The target is a NIPSNAP family protein from an Alphaproteobacteria bacterium. The site combines a stretch of beta strand with neighboring helices, and the binder is an antibody Fv.

Target sequence: MLYELRTYNAAPGKIDALNARFRDHTCDLFAKHGIGVAGFWINRADPNQLIYICTFQDAAQMESAWATFRDDPDWQKAKGESERDGPLVSSIESVVMDPTDYSTMA

Starting binder: VH: QVQLVQSGAEVRKPGASVTVSCKTSGYTFLDSEIVWVRQAPGQGLEWMGVIELDEPVLYFAQKFKGRVTLTRDTSTSTVFMELSSLRSDDTAIYYCARLVVPSPRSGYYDYESFWGQGTLVTVSS VL: DIVMTQSPLSLPVTPGEAASISCRSSQSLVSASGKNFLDWYLQKPGQSPQLLIYLASNRATGVPHRFSGSGSGTEFTLKISRVEAEDVGVYYCMQGLLLYTFGQGTKVEIK

Computed backbone of the complex, before any changes:
């Protein structure tokens, strides 16, 4: 099992629109492409940061899942429509992780 | 024609920071990723991090986590790598590159790789 | 992290001789689509690296046919059928399946 921590810094004034895109489109598209999610959080110290953890079977499945997600016309449409007035995201940092033997996640 | 042109050589003291720029041309800036690789004198190639330019999305090698910052300026099609808390063993040639191999994080222009000319960073007391 | 291990690390050759460099990964480099995310680079003295082989076996633009790549999964080989003086330099394998990792390099030189 492979895990990916993703930290989104929303563009100024865009955190609500970013959350709406995840709620209304991105979560369903993740499921469609085999991108598992362990959870979503807002950083209490910086409410402009949306933090979530993705789950994958292995490196090969992670590569394929992101590739097919990026190429999905439904995603491209949702991204394009939500960003008509500019990008929703200033940056994303990604950390790929292995579980420890004491982790309760599967 | 794709080109990556890096800023000139730098000399720094231990504990300082350095920024290396990588100006790109000849392709659509946001449709790619830029990889940063260094090479210490007499040593091999060492991957430091990658910036997928559209969002951007940032990935870092574990060794450099917390010391490397990657940014971009879309108006000048330029990527920046900052390395902080410099040590003498950070003396190396630093390269930016656009790799051609299909990547799950980006597309590619053709079946060639494109590398900057390298930037020598010397850290000495 | 995926660890890449090359052998040999030094390879003196006579011009016209065949050369072979191996690269082993700590885990499979095969994608879900069956592609091997393994590339070979050559760094000639004083130059930036240049791509030779991508996706294990495909020659990059302008690369002579004396260079060939093979292998799958965790074991890969670069072969030079007849080494020429211009082939001297350091050869690196690199995995691109999970971020990027280079092998240690193999220095090819004329003896």
């Amino acid at each position: 099992m492979l895990y990916e921590l993703r930290t989104y810094n929303a563009a100024p004034g865009k955190i609500d629109a970013l959350n709406a895109r995840f709620r209304d489109h991105t979560c369903d598209l993740f499921a469609k492409h085999g991108i598992g999610v362990a959870g979503f959080w807002i950083n209490r110290a910086d409410p402009n940061q949306l933090i979530y953890i993705c789950t994958f079977q292995d490196a090969a499945q992670m590569e394929s899942a992101w590739a097919t997600f990026r190429d999905d016309p439904d995603w491209q449409k949702a991204k394009g429509e939500s960003e008509r007035d500019g990008p929703l995201v200033s940056s994303i940092e990604s950390v790929v992780m292995d579980p420890t033997d004491y982790s309760t996640m599967a | 024609q794709v080109q990556l042109v890096q800023s000139g050589a730098e000399v720094r003291k231990p504990g300082a920071s350095v920024t290396v720029s990588c100006k790109t041309s000849g392709y659509t800036f946001l449709d790619s990723e830029i990889v940063w690789v260094r090479q210490a004198p007499g040593q091999g190639l060492e991957w430091m991090g990658v910036i997928e330019l559209d969002e951007p999305v940032l990935y870092f090698a574990q060794k450099f986590k917390g010391r490397v910052t990657l940014t971009r300026d879309t108006s000048t099609s330029t990527v920046f790598m900052e390395l902080s808390s410099l040590r003498s063993d950070d003396t190396a040639i630093y390269y930016c590159a656009r790799l051609v191999v299909p990547s799950p994080r980006s597309g590619y222009y053709d079946y060639e790789s494109f590398w900057g000319q390298g930037t020598l960073v010397t850290v000495s007391s | 992290d995926i660890v890449m291990t090359q052998s040999p690390l030094s390879l003196p050759v006579t011009p016209g001789e065949a050369a072979s460099i191996s690269c082993r990964s700590s885990q499979s480099l095969v994608s879900a689509s069956g592609k091997n995310f393994l590339d070979w680079y050559l760094q000639k003295p004083g130059q930036s690296p240049q791509l030779l082989i991508y996706l294990a076996s495909n020659r990059a633009t302008g690369v002579p046919h004396r260079f060939s790549g093979s292998g799958s999964g965790t074991e890969f080989t670069l072969k030079i059928s007849r080494v020429e003086a211009e082939d001297v330099g350091v050869y690196y394998c690199m995995q691109g399946l999970l971020l990027y990792t280079f092998g240690q390099g193999t220095k090819v030189e004329i003896k």

The structures and binding effects described here, however plausible, are computed predictions, not measurements. Binder residues carry HC (heavy chain) or LC (light chain), unprefixed residues are the target's, and numbering is sequential along each chain.

Initially, CDR-H2 pairs with the target strand at I92 and S94 and forms salt bridges to R70 and K79, while the LC rests against the helix bearing A59, A60 and E63. Each candidate is made from the best design so far, called the reference.

We begin with HC P104R + LC S31D + LC A32L. HC P104 has no stable contact, LC S31 grazes A60 and E63, and LC A32 grazes A60 and S64. When you put these mutations into the binder, predicted affinity rises, and the candidate becomes the reference. LC L32 lies against A60, Q61 and S64. That added packing may outweigh three new like-charge pairings: HC R104 near R70, LC D31 near E63, and HC E55 near E83.

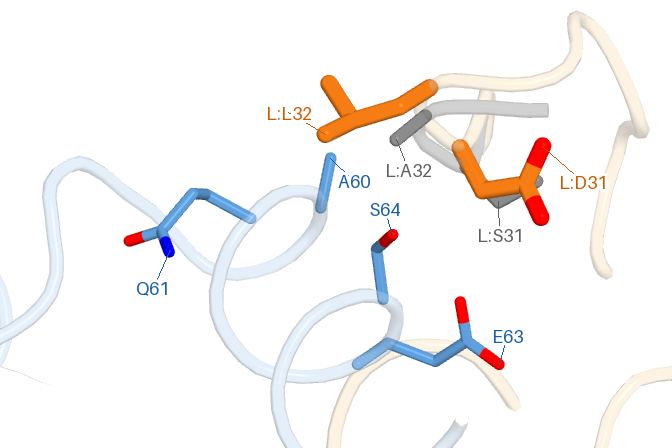
LC A32L and LC S31D beside A60, Q61, E63 and S64, with old side chains gray, new ones orange and target residues blue. Throughout, dashed lines are the polar contacts of just the one model drawn; only those that persist from model to model count as bonds in the text.

In HC E52V + HC D54Y + HC S106R, the two acids being replaced bridge to R70 and K79 respectively, while HC S106 has no regular partner. If these mutations are made, binding is likely to be poorer. HC Y54 leans on K79, but HC V52 and HC R106 engage nothing steadily. Both bridges vanish, along with that from HC E55 to K79, and aromatic packing probably cannot repay the loss.

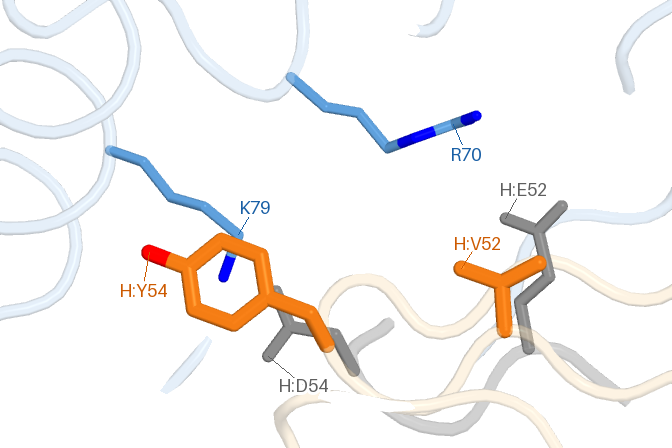
HC D54Y and HC E52V with R70 and K79.

Now take HC P56V + LC D31S + LC F37R. HC P56 touches S91 and shares a backbone hydrogen bond with I92; LC D31 lies near E63, against which LC F37 packs. Here the prediction is about the same binding, so the reference stays. HC V56 preserves the proline's contacts, LC R37 bridges to E63, and LC S31 skims A60 and E63. HC E55 shifts its packing from I92 to K79, and HC R105 gains a backbone hydrogen bond with D71. These contacts do not explain why better charge matching brings no gain.

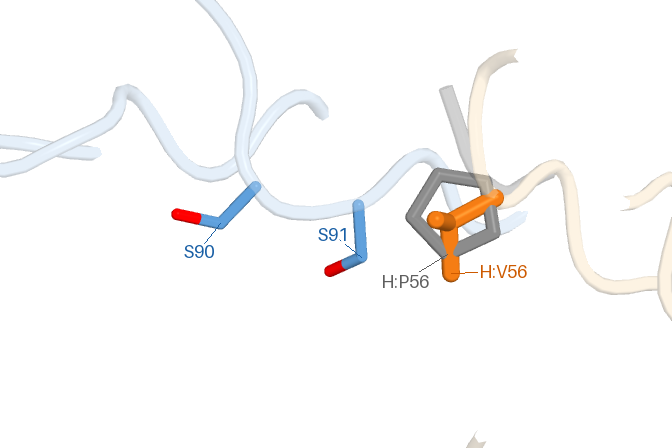
HC P56V beside S90 and S91.

HC P56Y + HC R105Y + LC L32S replaces that same proline, an arginine without a steady partner, and the leucine covering A60, Q61 and S64. In the model, this candidate seems to bind far less strongly than the reference. HC Y56 keeps the strand contacts and HC Y105 meets R70, but LC S32 only brushes S64, and HC E55 leaves I92. Lost helix packing is a plausible cause.

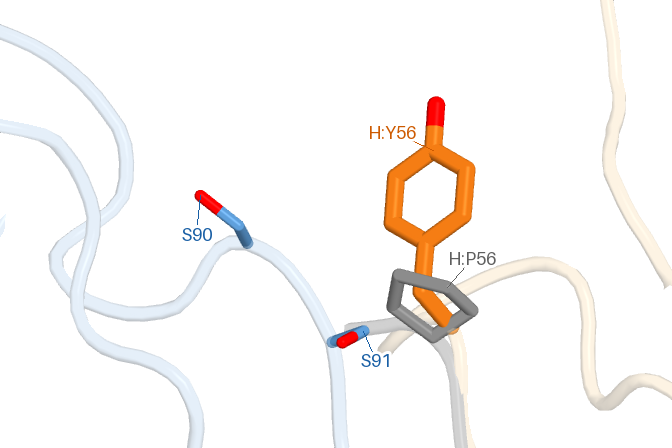
HC P56Y beside S90 and S91.

With HC V57S + HC R105H + LC L97P, we change the valine on I92, the unengaged arginine, and the leucine on A59, A60 and E63. Relative to the reference, predicted binding deteriorates sharply. No reliable pose emerges, so the new contacts are unknown. Disturbing nonpolar packing on both chains at once may be responsible.

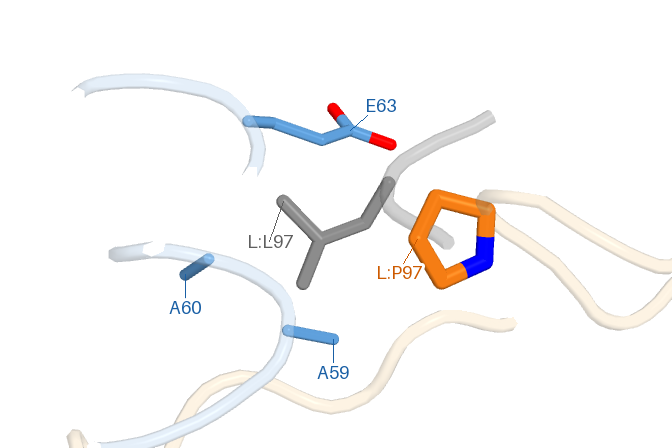
LC L97P with A59, A60 and E63.

Consider HC V57W + HC S103V + HC R104I. HC V57 rests on I92, HC S103 has no lasting contact, and HC R104 sits near R70. When you introduce these mutations, predicted affinity falls steeply. Yet HC W57 packs against R6, W66, R70 and I92 and hydrogen-bonds to S94, HC I104 makes a backbone hydrogen bond with R70, and HC K65 reaches V95. The contacts leave the drop unexplained: touching more of a target need not help.

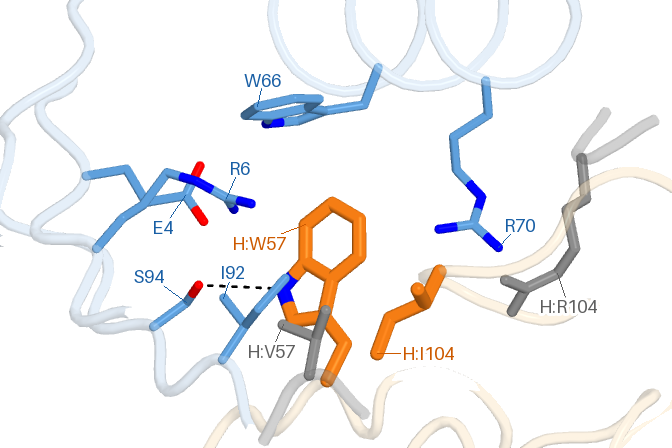
HC V57W and HC R104I among E4, R6, W66, R70, I92 and S94.

HC Y59F + LC V30T + LC D31R alters the tyrosine on S94, a valine grazing A60, and the aspartate near E63. With these changes, binding is expected to be much poorer. The binder cannot be placed with confidence. An arginine near E63 sounds attractive and phenylalanine only lacks a hydroxyl, but we cannot tell which mutation does the damage.

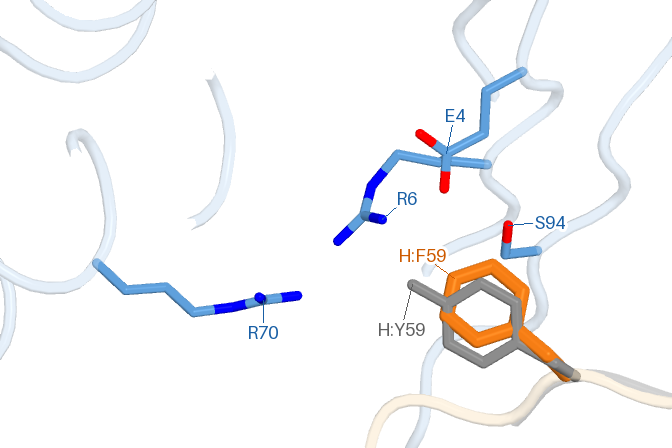
HC Y59F with E4, R6, R70 and S94, the candidate overlaid on the reference pose.

Next comes HC D54W + HC P56V + LC L32S. The outgoing residues supply, in order, a bridge to K79, contacts with S91 and I92, and packing on A60, Q61 and S64. The computed verdict is far worse binding, with no trustworthy pose. Since HC P56V appeared earlier without a net penalty, suspicion falls on losing the acid, the leucine, or both.

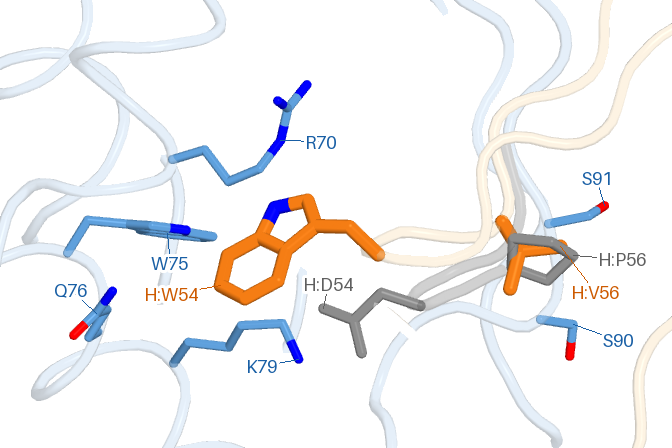
HC P56V and HC D54W with R70, W75, Q76, K79, S90 and S91.

HC E52W + HC S106N + LC L97K exchanges the glutamate paired with R70, an unengaged serine, and the leucine on A59, A60 and E63. This candidate appears, by prediction, to bind much less strongly than the reference. Its placement is uncertain. Lysine could in principle pair with E63, but may suit the two alanines poorly, and tryptophan cannot form a salt bridge.

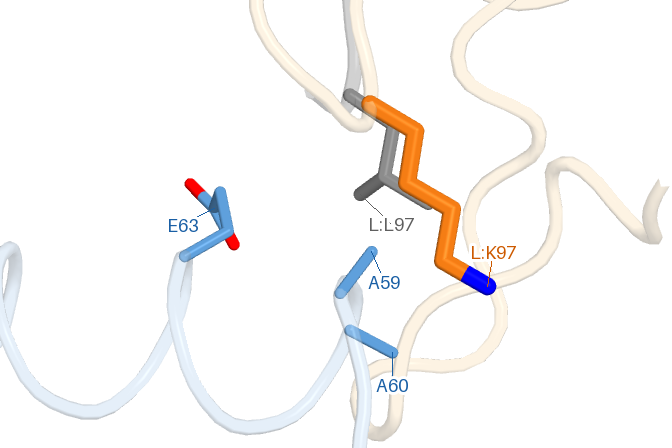
LC L97K with A59, A60 and E63, the candidate overlaid on the reference pose.

In HC E52D + HC L58G + LC L97I, the R70 partner and the same helix-facing leucine change together with HC L58, whose backbone hydrogen-bonds to I92 and S94. Against the reference, modelled binding deteriorates greatly, and no dependable pose is found. Glycine's flexibility may undermine strand pairing, although the shorter acid or the differently branched isoleucine could also matter.

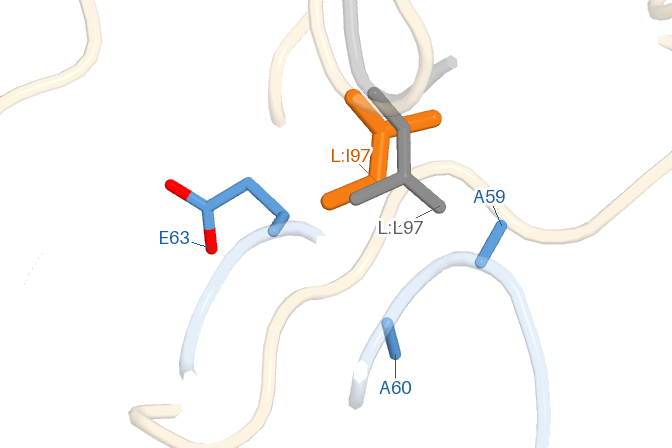
LC L97I with A59, A60 and E63.

HC E52Y + HC L58D + LC D31I revisits the R70 partner and the strand-pairing leucine, along with the aspartate near E63. When you make these mutations, predicted affinity drops a long way. The structure is too uncertain to read contacts from. Aspartate generally favors strands less than leucine does, and tyrosine lacks the charge to complement R70; either could contribute.

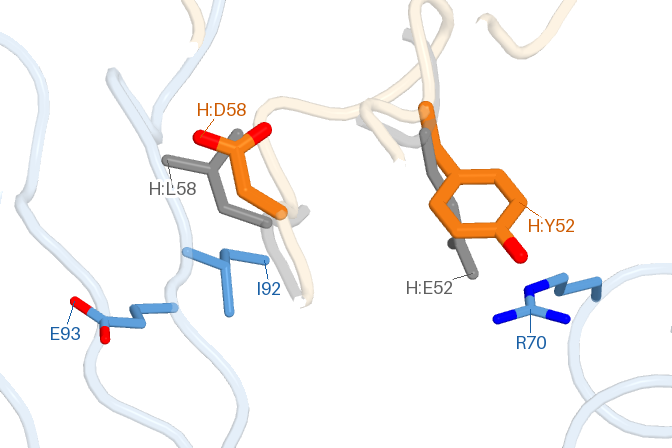
HC E52Y and HC L58D with R70, I92 and E93, the candidate overlaid on the reference pose.

Turn to HC E33S + HC P56V + LC F37R. HC E33 has no stable contact, HC P56 meets S91 and I92, and LC F37 lies on E63. If these mutations are made, binding is expected to be better, and all three enter the reference. LC R37 both packs against E63 and bridges to it, HC V56 keeps the strand contacts, and HC E55 moves its packing from I92 to K79. HC S33 remains unengaged. The new bridge may help, but HC P56V + LC F37R gave no gain alongside LC D31S, so removing HC E33 or retaining LC D31 apparently matters.

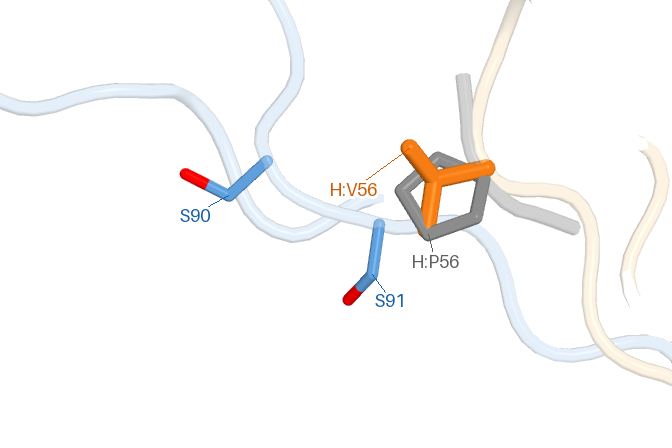
HC P56V next to S90 and S91.

HC V57I + HC Y109D + LC G96S changes the valine on I92 and two residues without regular partners. The prediction this time is roughly unchanged binding, and the reference is kept. HC I57 still rests on I92, and the other two stay unengaged. HC E52 loses its R70 bridge while HC E55 escapes the like charge of E83, effects that might cancel.

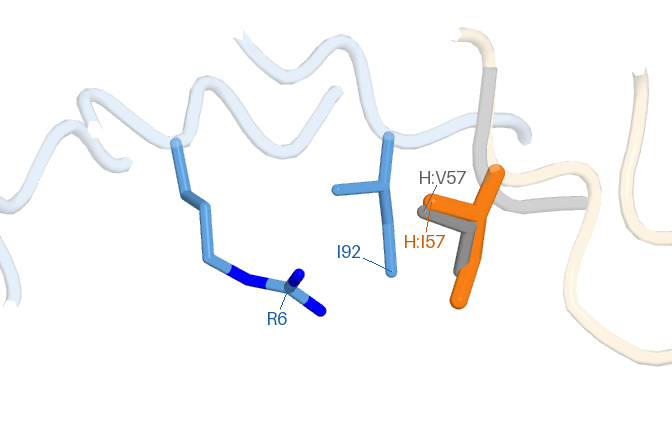
HC V57I with R6 and I92.

In HC D54E + HC V57I + LC V30L, the original residues bridge to K79, pack against I92 and graze A60, respectively. The model suggests that this candidate binds more strongly than the reference, which it replaces. Each larger side chain keeps its predecessor's contact. A subtly closer fit is possible, but the contacts single out no cause.

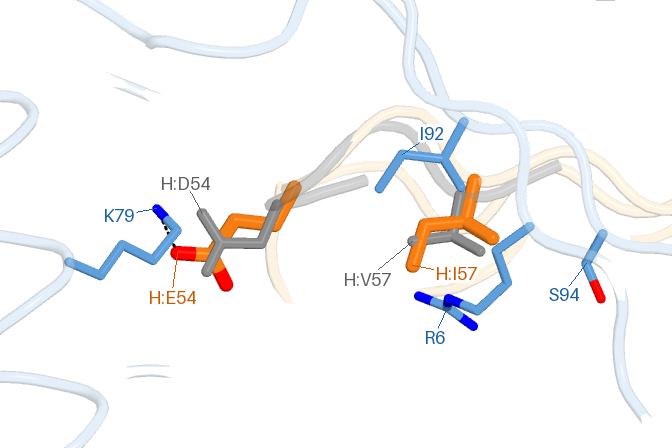
HC V57I and HC D54E with R6, K79, I92 and S94.

Now examine HC E55P + HC I57W + LC L97K. HC E55 packs and bridges with K79 while lying near E83, HC I57 covers I92, and LC L97 covers A59, A60 and E63. Compared with the reference, predicted binding deteriorates severely. The binder adopts a different pose, in which none of the new residues holds a steady contact. Replacing three interface residues together probably destabilizes the earlier arrangement.

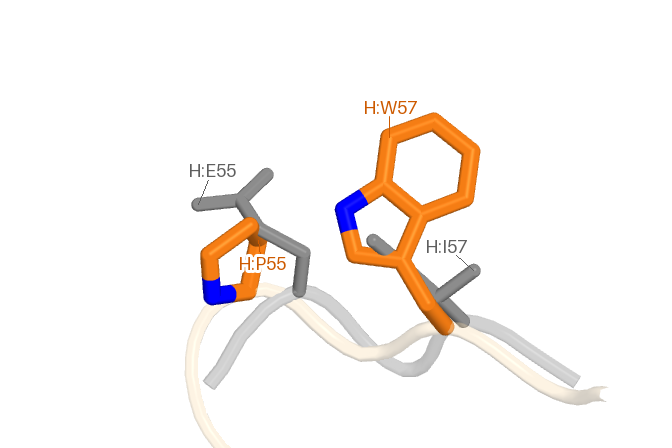
HC E55P and HC I57W, with the reference overlaid on the new pose and no target residue near enough to draw.

LC L30A + LC L32F + LC R37Y replaces the leucine grazing A60, the leucine on A60, Q61 and S64, and the arginine paired with E63. When you put these in, computed affinity falls heavily. LC A30 still skims A60, but LC F32 reaches only S64, LC Y37 has no stable contact, and LC L98 loses its packing against M62. A looser hold on this helix is the likely reason.

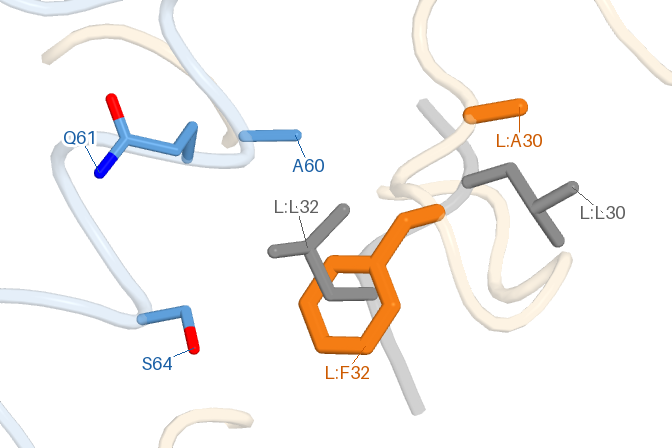
LC L32F and LC L30A with A60, Q61 and S64.

HC V101D + HC P102Y + HC S106K changes three CDR-H3 residues that make no lasting target contact. If these mutations are made, binding is predicted to be comparable, so the reference stands. The replacements are equally unengaged, which probably explains why such large chemical changes matter so little.

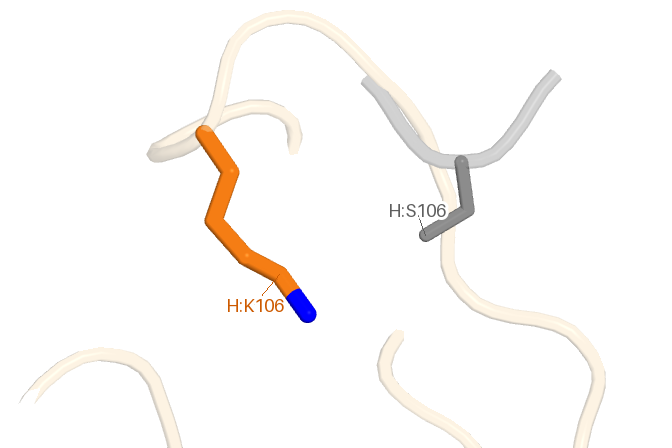
HC S106K, with the reference overlaid on the new pose and no target residue near enough to draw.

The best design overall carries HC E33S + HC D54E + HC P56V + HC V57I + HC P104R + LC V30L + LC S31D + LC A32L + LC F37R. It is predicted to bind far better than the starting binder, and its interface is modelled with confidence.

Final binder: VH: QVQLVQSGAEVRKPGASVTVSCKTSGYTFLDSSIVWVRQAPGQGLEWMGVIELEEVILYFAQKFKGRVTLTRDTSTSTVFMELSSLRSDDTAIYYCARLVVPSRRSGYYDYESFWGQGTLVTVSS VL: DIVMTQSPLSLPVTPGEAASISCRSSQSLLDLSGKNRLDWYLQKPGQSPQLLIYLASNRATGVPHRFSGSGSGTEFTLKISRVEAEDVGVYYCMQGLLLYTFGQGTKVEIK

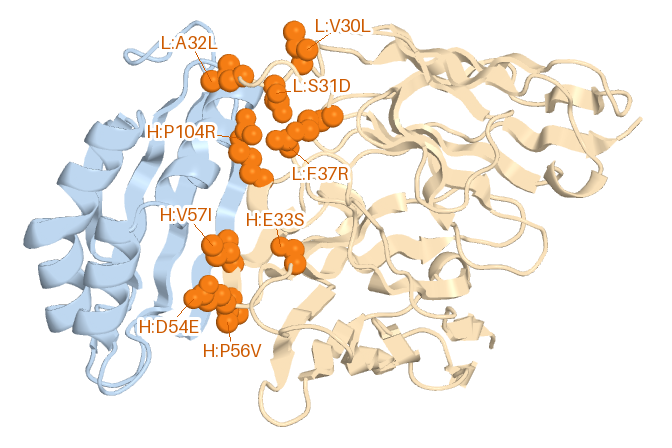
The final complex, with the target pale blue, the binder pale orange, and side chains that differ from the start as orange spheres.

What does this target want? Because the mutations come in groups, preferences at single positions are inferences. Along the strand, the predictions favor backbone pairing from HC V56 and HC L58 to I92 and S94, with a moderate aliphatic side chain, valine or isoleucine, at HC 57. HC Y59 packs against S94, while HC F60 packs against E93 and HC K65 bridges to it. Acids at HC 54 and HC 55 suit K79. HC E52 also seems worth keeping: every candidate replacing it fares worse, although its R70 bridge is not among the final contacts.

On the helix, the predictions favor leucines at LC 32, LC 97 and LC 98 over the surface from A59 to S64, with arginine at LC 37 facing E63. They disfavor combinations that strip the CDR-H2 acids, put tryptophan or serine at HC 57, put glycine or aspartate at HC 58, or replace the leucine at LC 32 or LC 97.